# Minibinder design against an ASCH domain-containing protein from Vibrio

Target sequence: MAELVEAPSIDNLPFEVALIVRMPHIGHIVDGLKTWEMRSRSSKSGFAIGLIASKSGTIVGEAYFEKVLDPLTDEEYDSHFEKHRVPNSSNEMKEKYKYPWVLKNVKKYKNPIPYTHPSGAVIWVKMRDSIFGK

Starting binder: DDELISIIDSLIDKVFDFVDSNNFTDQQILALAKYYKKVLKFIKKNKKKAKKKKQKKLLKKLDMLEDVLDDAGSFEVRERAKEIIKEAQ

Here is the predicted structure of the unmutated complex.
């Protein structure tokens, strides 16, 4: 279950990077309904991240990016709806987005933090470049 | 029709190459933004036609392309490209 918390001070963020997640997945994550963010490839993991709702200009929460699982088979995909919340009607998309990025300790911010989108960032935003940097 | 679905499938595959990518240079952002704008125009035009003709399969394919385009960072890239052009003025 996700926890609703006060946003941290921008001088004291508990994460160095934030992940951009689009609707409806970002809502499902911060509401505690979804713990597997399905992505097209693996990633380095084992660190805290901010969560940015795509197109919002804000950091809406945070999580611990625990690990990336091996790509799911069709059977694994179908048996784990409660974790990924991706409807079966998108079978072609399940083939493309088969890597579960496992998120834990998700917190939703009562007041989202505005951020500046830095040059070159598409899905990962470095806080140094956005809030603290150039 | 089947030809249009084949084109959409090809676009899905091409746009998918950029999904979950990061760390583009300014020149790459400008080029990518131009490409994404063309794909968006293609989606808009063909969705309008497909809705008039009530072509459910075609609409589903266009929705998939739009979803992949969003995941590829279309909004973020196009907004950043505007800033790059403005800064060069």

All structures and binding outcomes here are computer predictions, not measurements.

## The binder's helices

The F16I+K60H+E76D mutant is predicted to be less able to bind than the starting design. The mutations sit in binder helices 1, 3 and 4, respectively. Neither sequence settles into a reliable pose, so contacts cannot explain the difference. The start remains the parent sequence, the best design so far and the base for the next mutant.

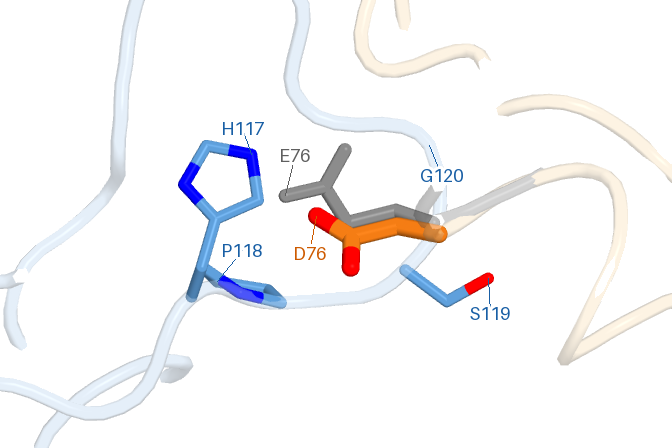
E76D near target H117, P118, S119 and G120, with the old binder laid onto the new pose, the old side chain gray, the new one orange and target residues blue. Each close-up shows one of several predicted models, with close polar atoms joined by dashes; the text goes by what most predictions agree on, which may be fewer bonds.

Once S21K+M64F+F75Y is in the sequence, predicted affinity is higher, and this mutant becomes the parent sequence. A credible pose appears. Binder F64, in helix 3, lies against target E92, M93, K96 and Y97, a helical patch where methionine, tyrosine and the stems of charged side chains offer surface for an aromatic ring. Binder Y75, in helix 4, rests on target K55, while loop residue K21 only grazes target V122. F64 is a plausible anchor, but the credit belongs to the mutations jointly.

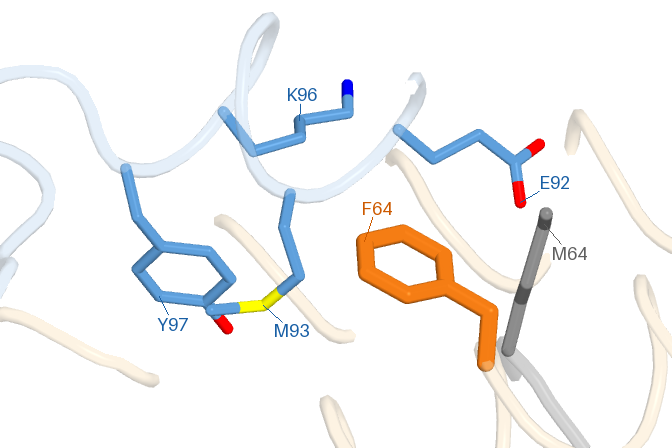
M64F beside target E92, M93, K96 and Y97.

The computed affinity of V15A+D20N+V68I comes out behind the parent sequence, and the pose becomes uncertain. In the parent, binder loop residue D20 hydrogen-bonds to target S40 and leans on R41. Asparagine keeps the shape but drops a negative charge that probably suits this arginine. Binder V15 has no consistent target contact and V68 just brushes target Y97, though either mutation could disturb the binder's own helices.

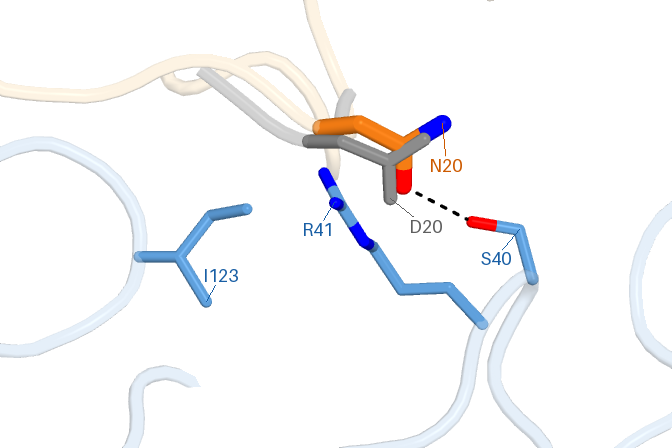
D20N with target S40, R41 and I123.

D70Y+G73I+R80I: a much worse binder by prediction, with no dependable pose. The mutant gives up the salt bridge from binder D70, in helix 3, to target K55, and replaces the helix 4 arginine that rests on target S119. It also puts a branched side chain at binder G73, a loop position that skims target V122 and may need glycine's flexibility. Any of these could be responsible.

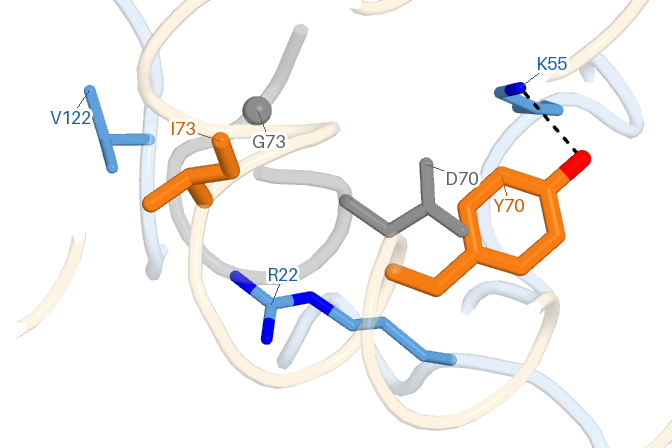
D70Y and G73I near target R22, K55 and V122.

For F16M+D70E, the predicted call is enhanced binding, and both mutations join the parent sequence. Binder M16 keeps the phenylalanine's packing on target K96 and Y97, though not on S40. Binder E70 retains the salt bridge to target K55, now also packs against K55 and R22, and hydrogen-bonds to S54. Glutamate's extra methylene seems to extend its reach into this basic patch, although its effect is not separated from that of F16M.

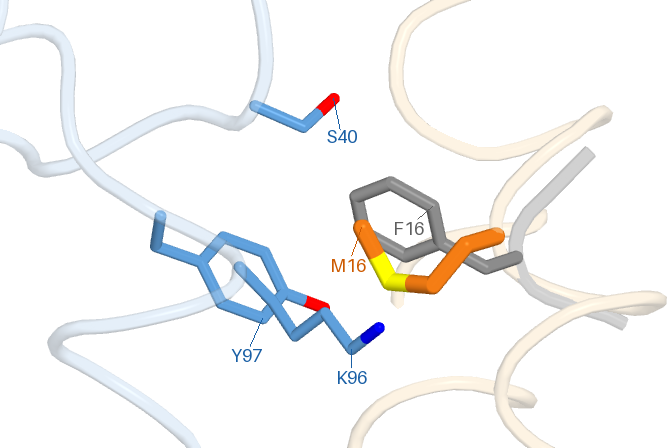
F16M with target S40, K96 and Y97.

## The first loop and the flanking helices

M16E+N22G+F64E — predicted call: much worse, with no clear pose. Binder M16 and F64 both pack on target K96 and Y97 in the parent sequence, and glutamates probably cover that surface poorly, even with a lysine nearby. N22G also removes the binder loop asparagine, which lies against target A121 and hydrogen-bonds to the backbone of V122, I123 and W124.

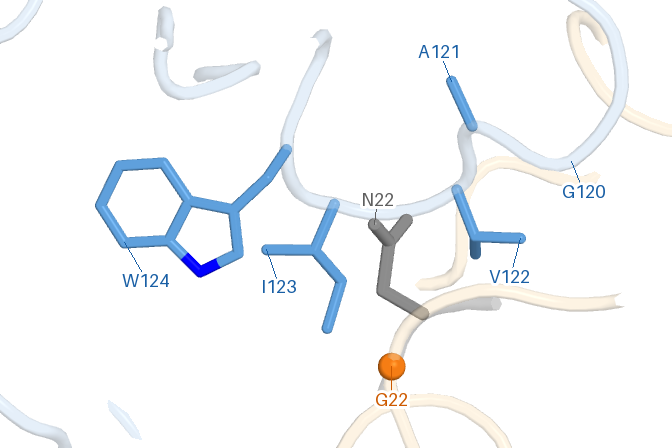
N22G alongside target G120, A121, V122, I123 and W124.

The D26E+Y75V mutant is expected to be far less able to bind, and its placement is uncertain. Binder D26, in helix 2, hydrogen-bonds to target S119, and a longer acid may overshoot that partner. Valine at binder position 75 cannot offer the broad face that tyrosine lays against target K55. The two effects cannot be told apart here.

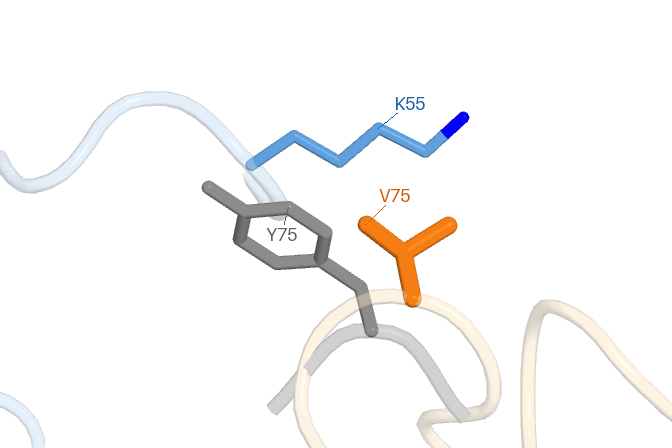
Y75V next to target K55.

With D71E alone in the sequence, modelled affinity is lower. Binder D71, in helix 3, packs on target R22 and Y97, forming a salt bridge with the arginine and a hydrogen bond with the tyrosine. Glutamate keeps the packing and the salt bridge but loses the hydrogen bond. Nearby, binder D67 no longer packs on target R22, and binder E70 loses its bond to target S54. Charge alone appears insufficient: the shorter acid seems to fit this network better.

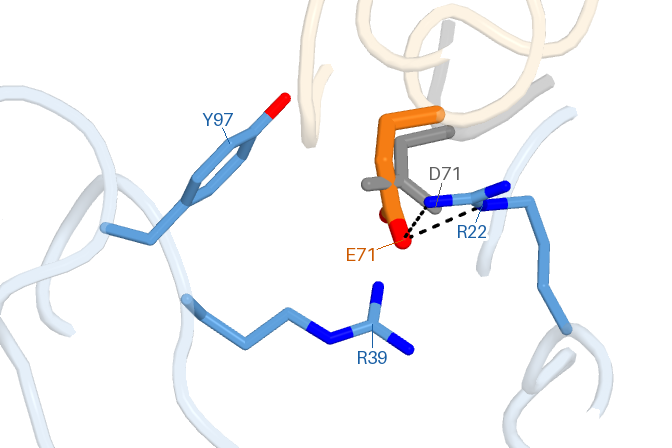
D71E among target R22, R39 and Y97.

Set against the parent sequence, the predicted affinity of A72M+Y75D falls far behind, and no reliable pose remains. Binder A72, in helix 3, lightly touches target V122, and methionine may be too bulky there. An aspartate at binder position 75 could in principle pair with target K55, but in this combination it does not make up for losing the ring.

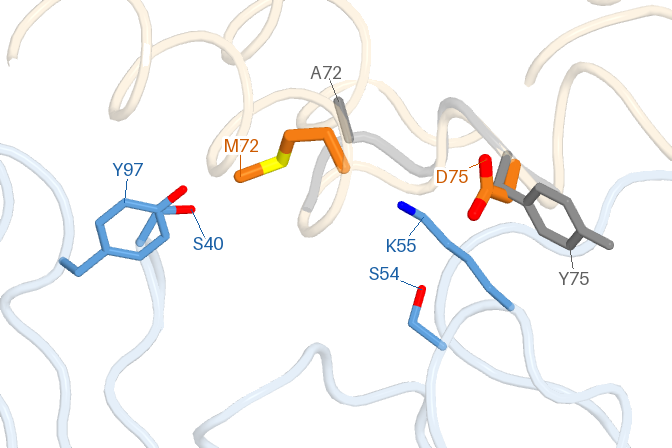
A72M and Y75D, laid onto the earlier design's pose, with target S40, S54, K55 and Y97.

M16Q+F24I+E76A: a much poorer binder in the prediction, without a settled pose. Glutamine puts a polar amide where binder M16 meets target K96 and Y97. In the binder loop, F24 packs on target V122 and makes a backbone-to-backbone hydrogen bond with G120, an arrangement that a β-branched isoleucine may disturb. Alanine shortens binder E76, in helix 4, which lies against target I20 and H117. No single cause stands out.

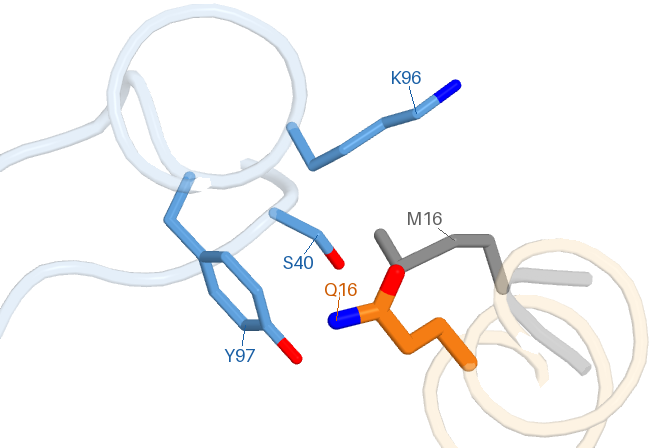
M16Q, laid onto the earlier design's pose, near target S40, K96 and Y97.

## Binder positions 24 and 71

For F24L, the prediction is greatly enhanced binding, and the mutation is carried into the parent sequence. Leucine still packs on target V122, although this position loses its backbone bond to G120. The notable gains are in binder helix 1: M16 now packs on target S40 and makes a backbone hydrogen bond to R41, and D17 forms a salt bridge with R41. In exchange, binder V19 loses its backbone bond to target R41, and binder D20 loses its salt bridge to target R39 and its bond to the S40 backbone. The smaller hydrophobic side chain probably lets the loop and helix 1 seat more comfortably.

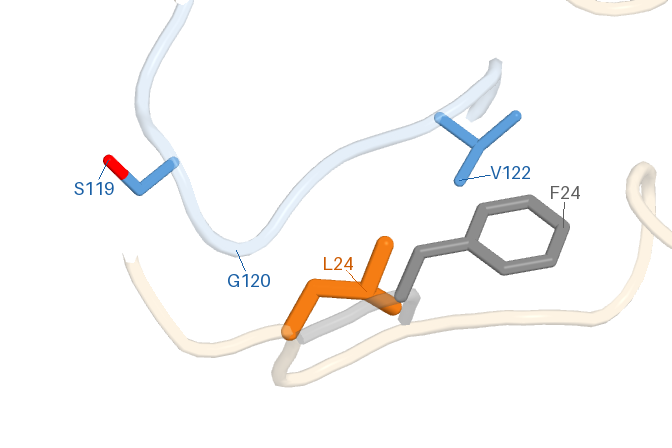
F24L beside target S119, G120 and V122.

D71L — computed call: far worse, with no trustworthy pose. Leucine branches like aspartate but can make neither the salt bridge to target R22 nor the hydrogen bond to target Y97. Together with the milder predicted loss for D71E, this single mutation suggests that the charge matters greatly and that length refines the fit.

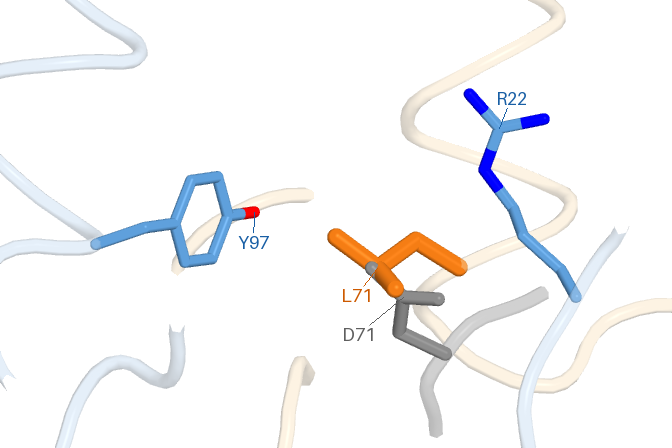
D71L with target R22 and Y97.

The L24A+Y75E+I84Y mutant is predicted to be much less able to bind, and it finds no definite pose. Alanine is probably too short to replace binder L24 against target V122. Glutamate again removes the binder's ring from target K55, and tyrosine adds bulk at binder position 84, in helix 4, which only skims target S119. Every replacement of Y75 so far accompanies a large predicted loss, but always alongside other mutations.

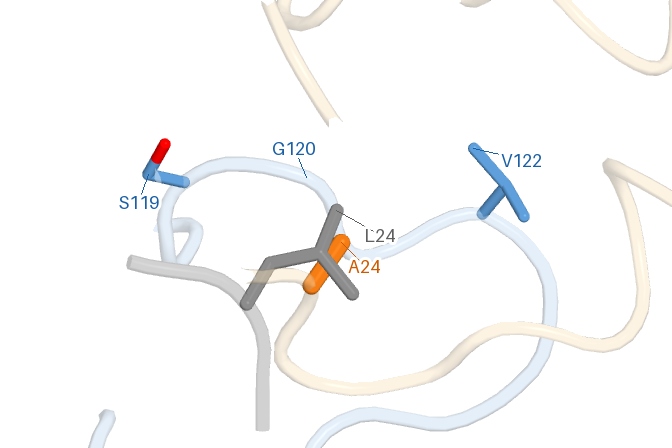
L24A near target S119, G120 and V122.

## The first loop with helices 3 and 4

Once N22G+F64E+E76Y is in place, expected affinity is much lower, and the binder shifts on the target. Binder N22 only brushes target G120 in this parent sequence, so the glycine forfeits little direct contact. Binder Y76 keeps the glutamate's packing on target I20 and H117 and its hydrogen bond to the K55 backbone.

The clearer change is at binder position 64, where glutamate leaves target M93, K96 and Y97, packs on S90 and E92, and hydrogen-bonds to the backbone of N91 and E92. Binder M16 also loses its contacts with target S40, R41 and K96. Binder D9 gains a salt bridge to target K96 but comes close to the like-charged E92. The new polar contacts seem a poor trade for the lost hydrophobic packing.

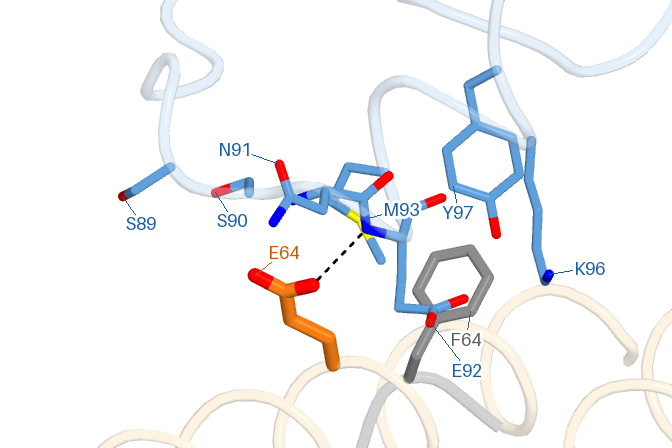
F64E with target S89, S90, N91, E92, M93, K96 and Y97.

The modelled affinity of D17N+L24Q trails that of the parent sequence. Binder N17 merely grazes target R41, where aspartate forms a salt bridge. Binder Q24 leaves target V122 to lie against G120 and hydrogen-bond to its backbone. Binder D20 trades its own R41 salt bridge for bonds to the backbone of target V122 and I123, and binder N23 loses its backbone bond to target G120. The added hydrogen bonds apparently do not repay the lost charge pairing and nonpolar contact.

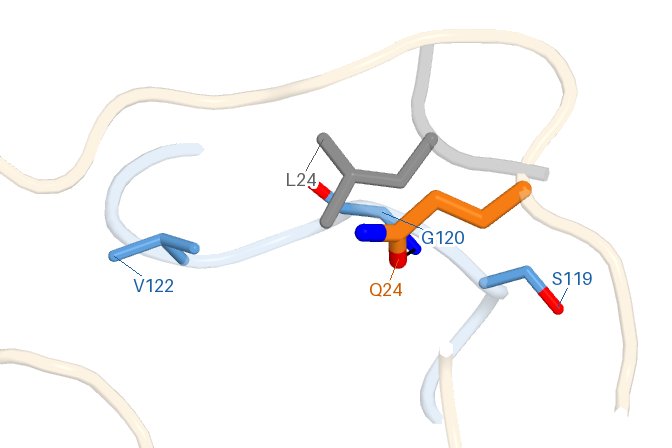
L24Q beside target S119, G120 and V122.

L24I+E76F: a far weaker binder by computation. Binder I24 still packs on target V122, and binder F76 on target I20 and H117, but the hydrogen bond to the K55 backbone is gone. Binder M16 loses its contacts with target S40 and R41, and binder V19 comes off R41. A new hydrogen bond from binder D20 to target S40 and a salt bridge from binder K61 to target E92 do not appear to compensate. The local contacts only partly explain so large a drop.

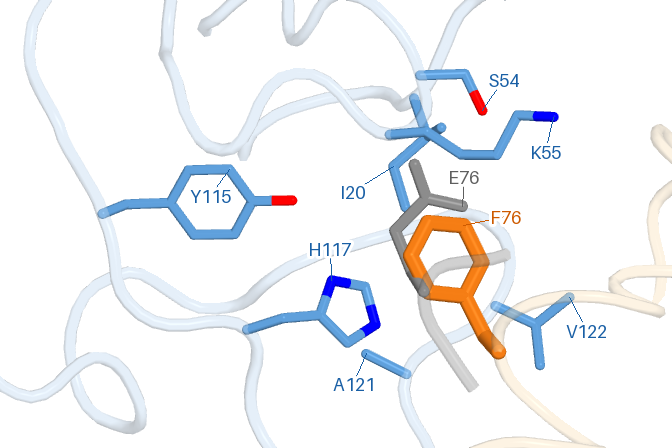
E76F among target I20, S54, K55, Y115, H117, A121 and V122.

For K21F+I29V+D71S, the predicted call is sharply reduced binding, with no convincing pose. Binder K21 has only a glancing contact with target V122, and valine trims binder I29, in helix 2, where it rests on target S119. Serine removes the charge that binder D71 presents to target R22. Given D71L, that loss is the likeliest cause, though the other mutations may contribute.

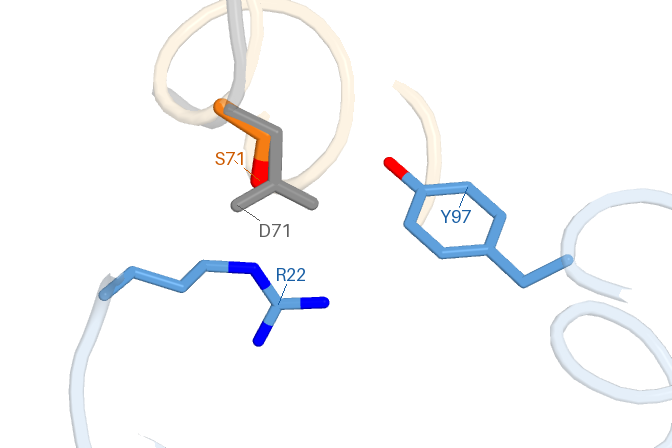
D71S, laid onto the earlier design's pose, with target R22 and Y97.

## The whole interface

The best design overall is the F24L mutant, which carries F16M+S21K+F24L+M64F+D70E+F75Y relative to the start. It is predicted to bind far better than the starting design, with a confidently modelled interface.

Final binder: DDELISIIDSLIDKVMDFVDKNNLTDQQILALAKYYKKVLKFIKKNKKKAKKKKQKKLLKKLDFLEDVLEDAGSYEVRERAKEIIKEAQ

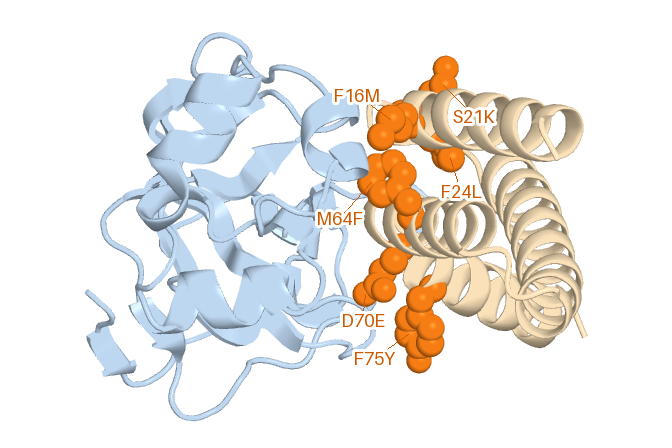
The whole final complex, with the target pale blue, the binder pale orange and side chains that differ from the start shown as orange spheres.

The predictions favor acidic side chains facing the target's basic residues. The firmest case is aspartate at binder position 71, bridging target R22 and Y97, where both a longer acid and leucine fare worse on their own. Around it, binder D67 pairs with target R22, and binder E70 with target K55 and S54. In helix 1 and the following loop, binder D13 pairs with target K96, and binder D17 and D20 with target R41.

They also favor hydrophobic cover at a few sites. Leucine at binder position 24, against target V122, is the only predicted gain traced to a single mutation. Binder F64 and M16 share the surface around target K96 and Y97, and binder Y75 lies along target K55, though the evidence for these comes from combined mutations. Binder E76 contacts target I20, H117 and the K55 backbone, while binder N23, D26 and R80 supply hydrogen bonds to target S119 and G120.

The predictions argue against neutralizing the acids, putting polar side chains at binder positions 16, 24 or 64, and removing the ring at 75 or the glutamate at 76. Even small changes in shape can rearrange distant contacts, so the favored designs are those that keep helix 1 seated on target R41 and helix 3 on target R22 and Y97 at the same time.